Engineer: The binder covers a face of beta strands and neighbouring loops on an Activator of Hsp90 ATPase 1 family protein from Acidothermus.
The target sequence is: MTETQALETPLTVEPVHVTFVPQRVELTADLRLGAMRRRVFDALLQPATWWPLQRGAVVVEPRVGGRVYVDYADGCGVLLGHVTRLLPPEEFVVAGAFGLPGPAIGVWETRLSTEDRTTRLVARLCVVGEVDESARRGLLRDWDAAYAALAAHFPA
The starting binder, a 63-residue minibinder, is: GDEEFEREIRELEEAARRAGQRLSDDFIQFLRQLYEFAKSSPELQPLLEQVMRNTLETYEAMQ

The two are predicted to dock like this:
Amino acid sequence: MTETQALETPLTVEPVHVTFVPQRVELTADLRLGAMRRRVFDALLQPATWWPLQRGAVVVEPRVGGRVYVDYADGCGVLLGHVTRLLPPEEFVVAGAFGLPGPAIGVWETRLSTEDRTTRLVARLCVVGEVDESARRGLLRDWDAAYAALAAHFPA
Amino acid sequence: GDEEFEREIRELEEAARRAGQRLSDDFIQFLRQLYEFAKSSPELQPLLEQVMRNTLETYEAMQ
């Protein structure tokens, strides 16, 4: 039996409800670094000295409202955020989208303290917005790689 | 509201001036964009508050 002329009946189309449900992603790091706080803090302001990227280099403009961005050269790059706290040699905070493709905003905090002639670095990135699984994995990969490189730069 | 946010921006500008600094236009634009985003996304309100507070406190620490 062939049901044929339901073709004249329009398909019922359910309304598609697209809602923005913000995701919260939090990454942390807690490192002991074999240098004094001032040396570590200066390195945070010059990430090209320790943070290897496949392409480009991270640049920091060291002032409140200063840009933090990846410079690919030739005028190309990715804005990561702006400096919102800069208190040498203790605190460095950046707020921005960190190159994420969805609408998202994060705050990247770094605090330094002295422990037994070394520096303890505690860092946190909290991002709120549309962060899909691929973006989340990329953030974690880049986060882990950055702090592994920093630890190698200042071996305890 | 919008009026309170504009007062907060002026407060930041004054704090920057007292610290011998100036808010850049692109940073102010970032703050305005964050504010507009936070109006429609309540989970962003605490981040907006953190950004505004961090900026103000940094300028105050410079004095």
């Amino acid at each position: 039996m062939t049901e044929t002329q339901a073709l004249e009946t329009p398909l019922t189309v359910e309304p598609v409800h697209v809602t923005f449900v913000p995701q919260r992603v939090e990454l942390t790091a807690d490192l002991r670094l074999g240098a004094m706080r001032r040396r570590v803090f200066d390195a945070l302001l010059q990430p090209a000295t320790w943070w290897p990227l496949q392409r480009g280099a991270v640049v920091v403009e060291p002032r409140v409202g200063g840009r933090v961005y990846v410079d690919y050269a030739d005028g190309c790059g990715v804005l990561l955020g702006h400096v919102t706290r800069l208190l040498p040699p203790e605190e460095f905070v950046v707020a921005g989208a960190f190159g994420l493709p969805g609408p998202a905003i994060g705050v990247w905090e770094t605090r330094l303290s002295t422990e037994d002639r070394t520096t303890r670095l505690v860092a946190r990135l909290c991002v709120v917005g549309e962060v899909d699984e691929s973006a989340r994995r990329g953030l974690l990969r880049d986060w882990d790689a950055a702090y592994a490189a920093l630890a190698a730069h200042f071996p305890a | 509201g919008d009026e309170e946010f504009e007062r907060e921006i002026r407060e930041l500008e004054e704090a920057a001036r007292r610290a011998g600094q100036r808010l850049s236009d692109d940073f102010i634009q970032f703050l305005r964009q964050l504010y507009e985003f936070a109006k429609s996304s309540p989970e962003l309100q605490p981040l907006l508050e953190q950004v505004m507070r961090n900026t103000l406190e940094t300028y105050e620490a410079m004095q």

Analyst: That face mixes nonpolar and charged side chains, and the binder meets it with its second and third helices. All structures and binding effects here come from computation, not measurement.

Engineer: The binder's Phe27 rests against the target's Gly65, His82 and Thr84. What is your verdict on phenylalanine 27 to leucine?

Analyst: Very unfavourable; predicted binding drops sharply. No reliable bound arrangement emerges. Glycine has no side chain, so it probably leaves room that a flat ring fills better than leucine.

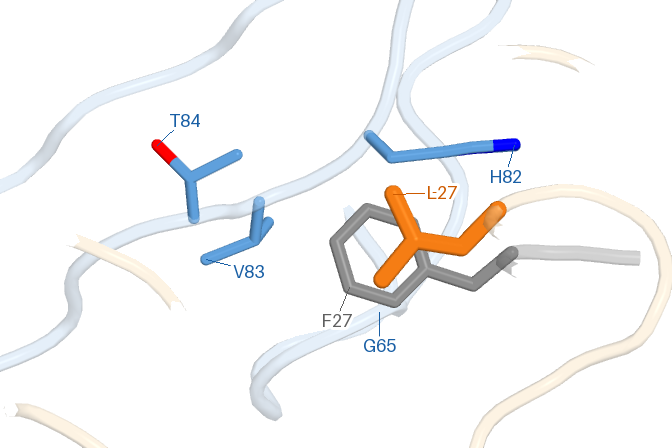
Phenylalanine 27 to leucine, with the old side chain gray, the new one orange, and target Gly65, His82 and Thr84 blue. The close-ups each come from a single predicted structure, whose polar contacts are dashed; a bond that most other predictions lack is treated as absent in the text.

Engineer: Binder Tyr59 leans on target Val64. Should I prioritize tyrosine 59 to aspartate?

Analyst: No, predicted binding falls. Aspartate hardly reaches Val64, and a short, charged group is probably a poor partner for valine.

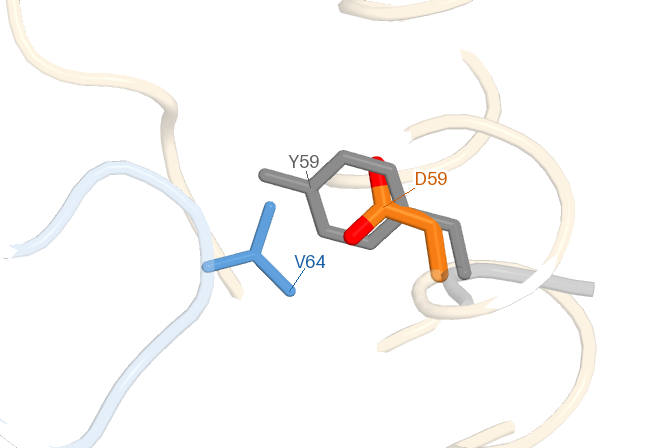
Tyrosine 59 to aspartate, beside target Val64.

Engineer: Binder Phe37 touches target Ile105. Could phenylalanine 37 to alanine cost some grip?

Analyst: No, the modelled grip stays about the same. Alanine makes no lasting contact, while binder Glu43 gains one with target Val128. The ring appears dispensable.

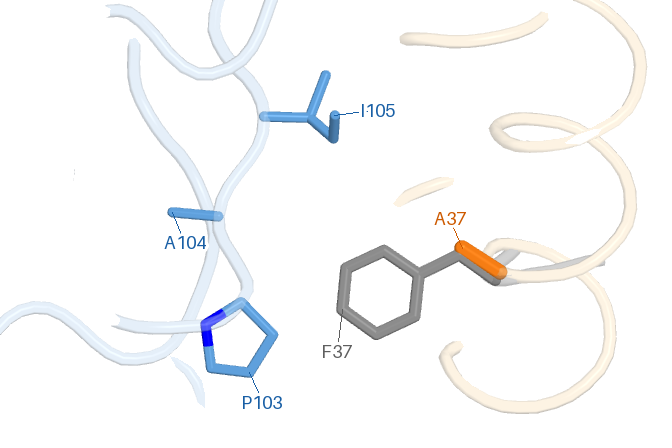
Phenylalanine 37 to alanine, near target Pro103 and Ile105.

Engineer: Binder Phe30 sits against target His82, Ala95 and Gly96. How do you rate phenylalanine 30 to tyrosine?

Analyst: Unfavourable; computed binding goes down. Tyrosine keeps His82 and hydrogen-bonds to the backbone of Ala95 and Gly96. Other packing shifts, with binder Asn54 losing target Thr84. The new bonds may not repay the cost of burying a hydroxyl.

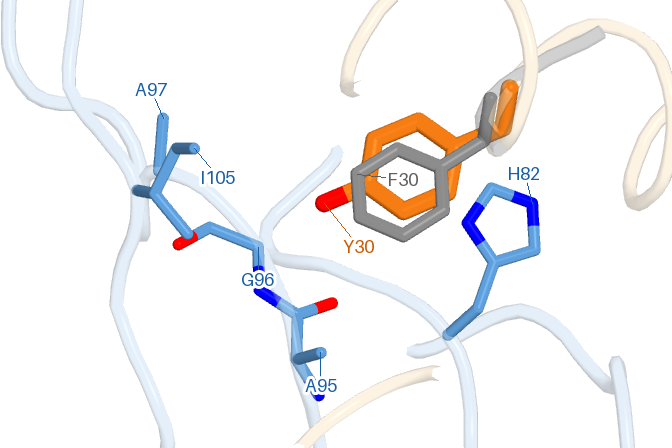
Phenylalanine 30 to tyrosine, with target His82, Ala95 and Gly96.

Engineer: Binder Thr55 makes a backbone-to-backbone hydrogen bond with target Thr84. Is threonine 55 to tyrosine a priority?

Analyst: No, expected binding falls steeply. The complex has no dependable placement. Where backbones approach this closely, a large ring probably cannot fit.

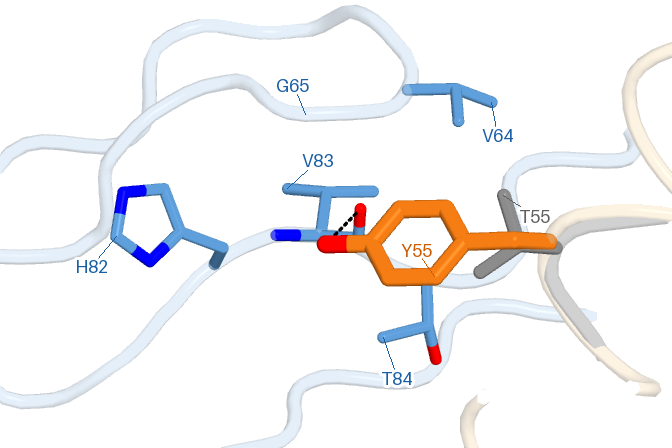
Threonine 55 to tyrosine, near target Val64, Gly65 and Thr84.

Engineer: At that same contact with Thr84, could threonine 55 to proline loosen the grip?

Analyst: Yes, the predicted grip loosens greatly, and the binder's position becomes uncertain. Proline lacks an amide hydrogen and bends helices, so it may disrupt the backbone geometry here.

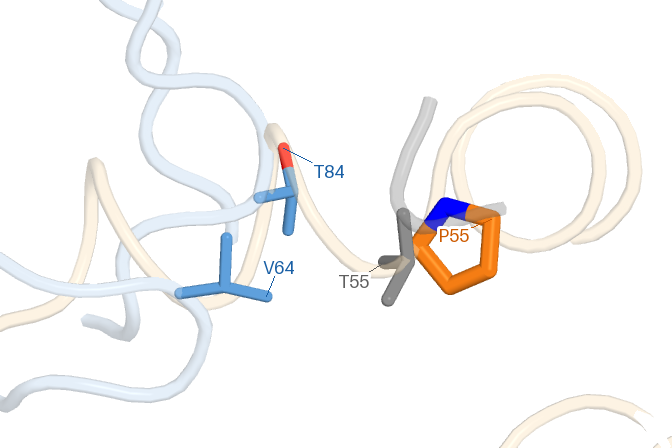
Threonine 55 to proline, laid onto the earlier design's pose beside target Val64 and Thr84.

Engineer: Binder Gln50 touches target Val107 and hydrogen-bonds to Glu109. What about glutamine 50 to tryptophan?

Analyst: Strongly unfavourable in the prediction, with no convincing docking. The rigid double ring is likely too bulky where a slender, flexible amide reaches Glu109.

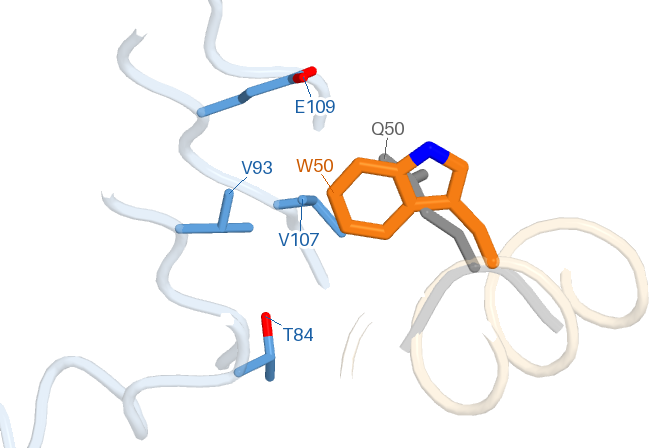
Glutamine 50 to tryptophan, with target Val107 and Glu109.

Engineer: Back at the binder ring covering target Gly65, His82 and Thr84, should I prioritize phenylalanine 27 to histidine?

Analyst: No, computed binding plunges, and no trustworthy complex forms. Histidine is flat but smaller and more polar. Together with leucine, it suggests this spot needs both a broad ring and nonpolar character.

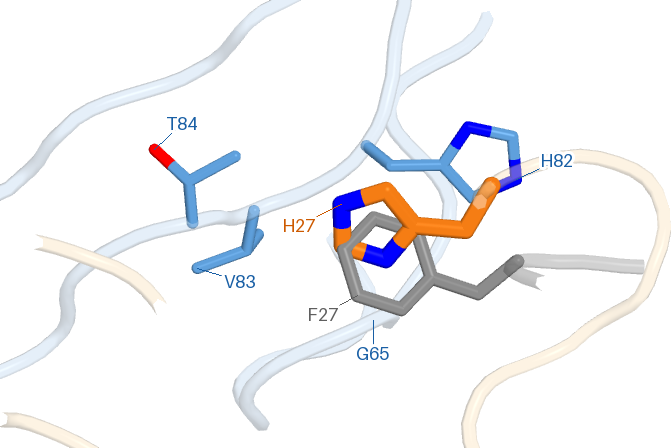
Phenylalanine 27 to histidine, facing target Gly65, His82 and Thr84.

Engineer: Binder Glu57 forms a salt bridge with target Arg85. Could glutamate 57 to leucine cost grip?

Analyst: Yes, the modelled grip loosens. Leucine only grazes Arg85, and losing the charge pairing is the likely cause.

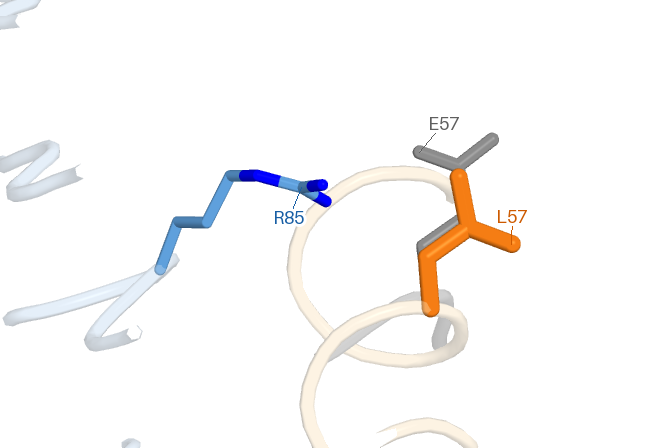
Glutamate 57 to leucine, beside target Arg85.

Engineer: Binder Leu34 lies against target Ile105. What verdict does leucine 34 to tryptophan get?

Analyst: Unfavourable; predicted binding declines. Tryptophan keeps Ile105 and also reaches target Ala95, Gly96 and Gly106, and other binder residues gain contacts too. Those gains don't explain the decline, though crowding might.

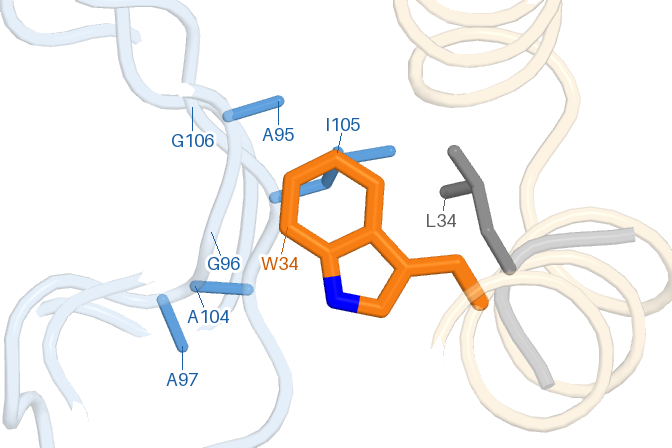
Leucine 34 to tryptophan, among target Ala95, Gly96, Ile105 and Gly106.

Engineer: Is phenylalanine 27 to serine, again over target Gly65, His82 and Thr84, worth prioritizing?

Analyst: No, expected binding is far weaker, without a settled bound position. Small, polar serine presumably leaves the ring's space empty.

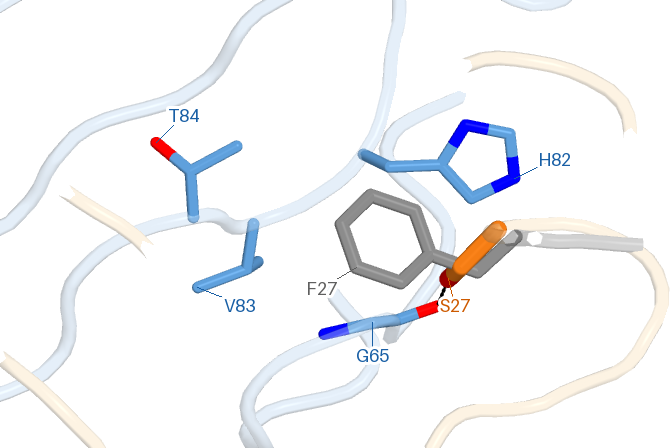
Phenylalanine 27 to serine, opposite target Gly65, His82 and Thr84.

Engineer: Binder Gln33 has no persistent contact with the target. Could glutamine 33 to asparagine cost grip?

Analyst: No, the predicted grip tightens, and this design replaces the starting one as the running best. Asparagine makes no persistent contact either, so the contacts leave the gain unexplained.

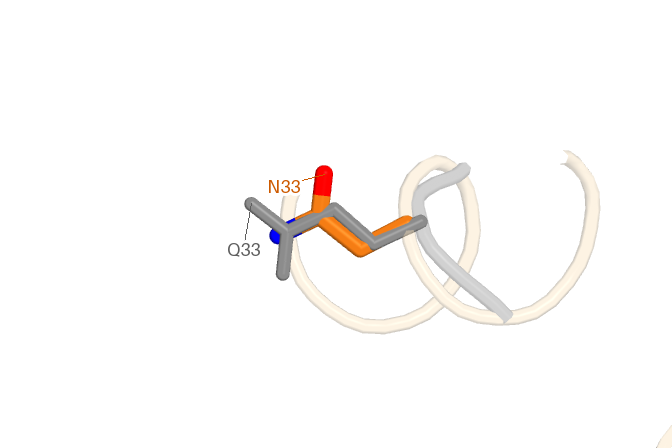
Glutamine 33 to asparagine, with no target residue close enough to draw.

Engineer: With Asn33 carried forward, binder Tyr59 still meets target Val64. How do you judge tyrosine 59 to leucine?

Analyst: Very favourable; computed binding rises greatly, making this the running best. Leucine keeps Val64, and binder Thr58 now also touches target Leu86. A compact, nonpolar side chain probably suits the valine better than tyrosine or aspartate and lets the helix settle closer.

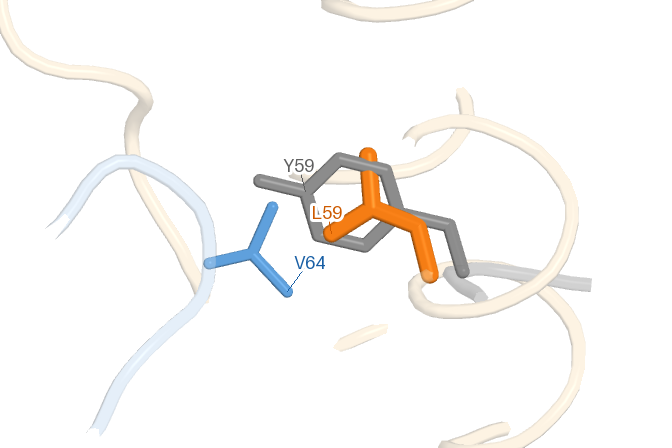
Tyrosine 59 to leucine, beside target Val64.

Engineer: Keeping Asn33 and Leu59, should I prioritize leucine 34 to phenylalanine, at the contact with target Ile105?

Analyst: There is no particular reason to; predicted binding is essentially unchanged. Phenylalanine keeps Ile105. Binder Val51 gains target Ala95, while Asp26 loses a hydrogen bond to target His82 and Gln50 leaves target Val107. The site seems to accept one ring, though not tryptophan's bulk. Leucine stays.

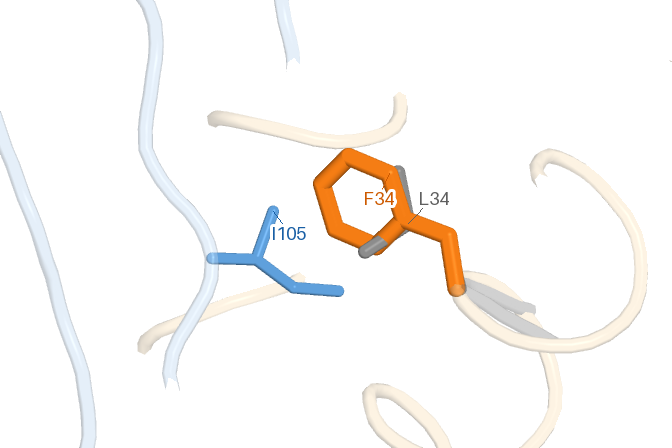
Leucine 34 to phenylalanine, beside target Ile105.

Engineer: Could threonine 55 to alanine, at the backbone bond to target Thr84, weaken the grip?

Analyst: No, the modelled grip is much as before. That bond survives, although Thr84 loses its contact with binder Phe27 and its hydrogen bond with binder Thr58. Given tyrosine and proline, the position seems to need a small residue with an ordinary backbone. Threonine stays.

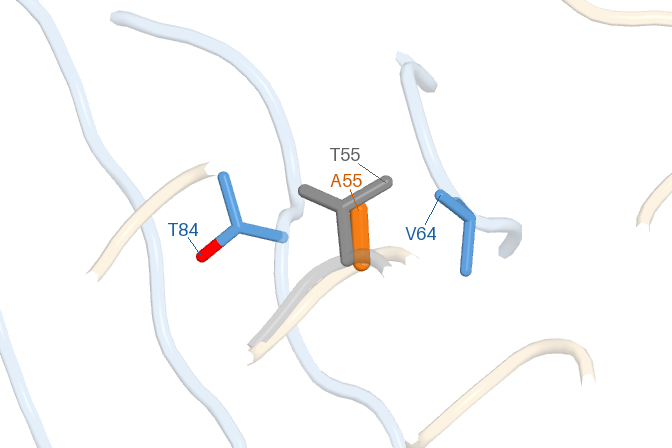
Threonine 55 to alanine, near target Val64 and Thr84.

Engineer: Binder Asp26 forms a salt bridge with target Arg67 and hydrogen-bonds to His82. Your verdict on aspartate 26 to tryptophan?

Analyst: Very unfavourable; predicted binding goes far down. Tryptophan lies against Arg67 but makes neither polar interaction. That packing is apparently a poor substitute for an opposite charge.

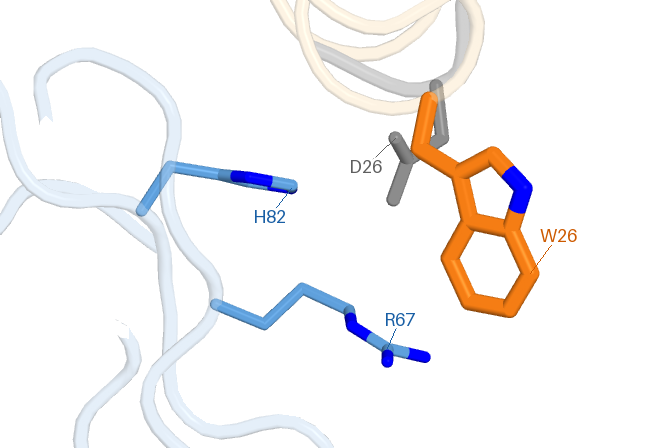
Aspartate 26 to tryptophan, with target Arg67 and His82.

Engineer: Binder Thr58 touches target Val64, Arg85 and Leu86 and hydrogen-bonds to the backbone of Thr84. Should I prioritize threonine 58 to valine?

Analyst: No, computed binding drops heavily, leaving no credible bound arrangement. Valine has a similar shape with a methyl replacing the hydroxyl. The Ala55 design tolerates losing that hydrogen bond, so the trouble may also be a methyl pressed against polar backbone.

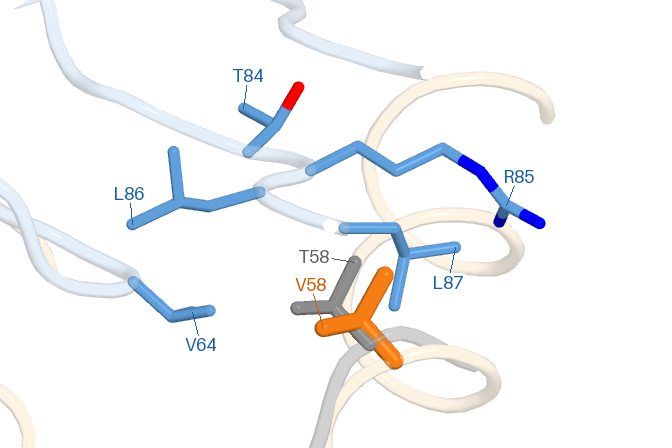
Threonine 58 to valine, among target Val64, Thr84, Arg85 and Leu86.

Engineer: Binder Asn54 rests on target Thr84 and Arg85. Could asparagine 54 to aspartate cost grip?

Analyst: No, the predicted grip tightens, and this becomes the running best. Aspartate keeps both contacts and adds a salt bridge to Arg85, although binder Gln50 slips off target Val107. Adding a complementary charge with almost no change in shape probably explains the gain.

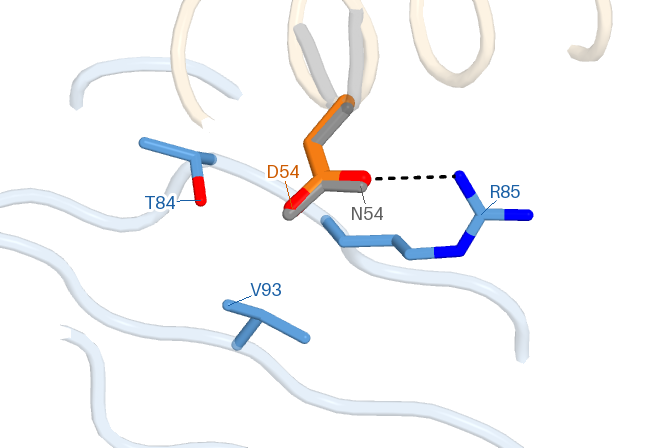
Asparagine 54 to aspartate, with target Thr84 and Arg85.

Engineer: Asp54 is carried forward. Binder Arg18, in the first helix, has no regular target contact. What is your verdict on arginine 18 to lysine?

Analyst: Neutral; expected binding is about flat, so arginine stays. Lysine keeps the charge and also makes no lasting contact, which probably leaves the interface undisturbed.

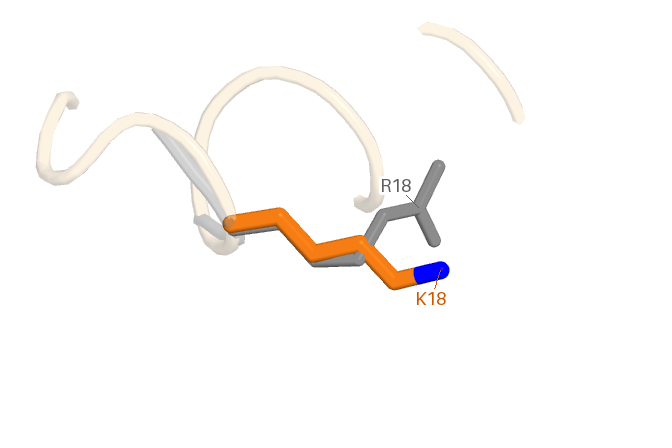
Arginine 18 to lysine, with no target residue near enough to show.

Engineer: Which design is best overall?

Analyst: The one with three mutations: glutamine 33 to asparagine, tyrosine 59 to leucine and asparagine 54 to aspartate. It is predicted to bind far better than the starting design, with a confidently modelled interface.
Its sequence is: GDEEFEREIRELEEAARRAGQRLSDDFIQFLRNLYEFAKSSPELQPLLEQVMRDTLETLEAMQ

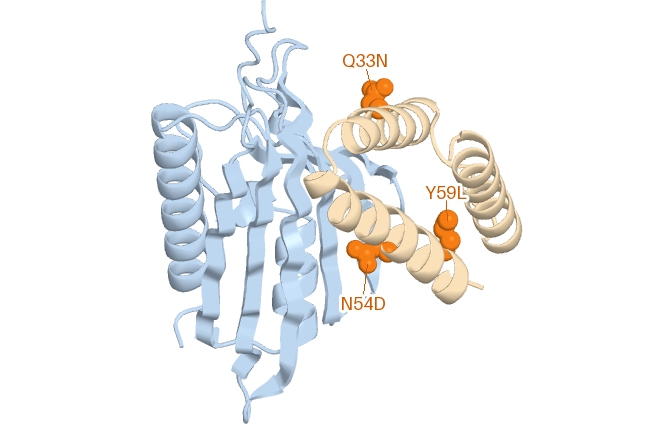
The whole final complex, with the target pale blue, the binder pale orange and the side chains that differ from the start as orange spheres.

Engineer: So what does this target want from a binder?

Analyst: The predictions favor phenylalanine at binder position 27, over target Gly65, His82 and Thr84, and at 30, against His82, Ala95 and Gly96. They favor leucine at 59 against target Val64, and leucine or phenylalanine at 34 against Ile105. Around that packing they favor acidic residues: Asp26 for the target's Arg67, and Asp54 and Glu57 for its Arg85. Near target Thr84, they favor threonine at 58 and threonine or alanine at 55, with Gln50 reaching target Glu109. Asn33 helps for unclear reasons, while 18 and 37 tolerate the changes tried.

The predictions argue against bulky rings at 26, 50 and 55, tryptophan at 34, proline at 55 and aspartate at 59. They also argue against shrinking Phe27, adding a hydroxyl at 30, removing the one at 58, or giving up the charges that face the target's arginines.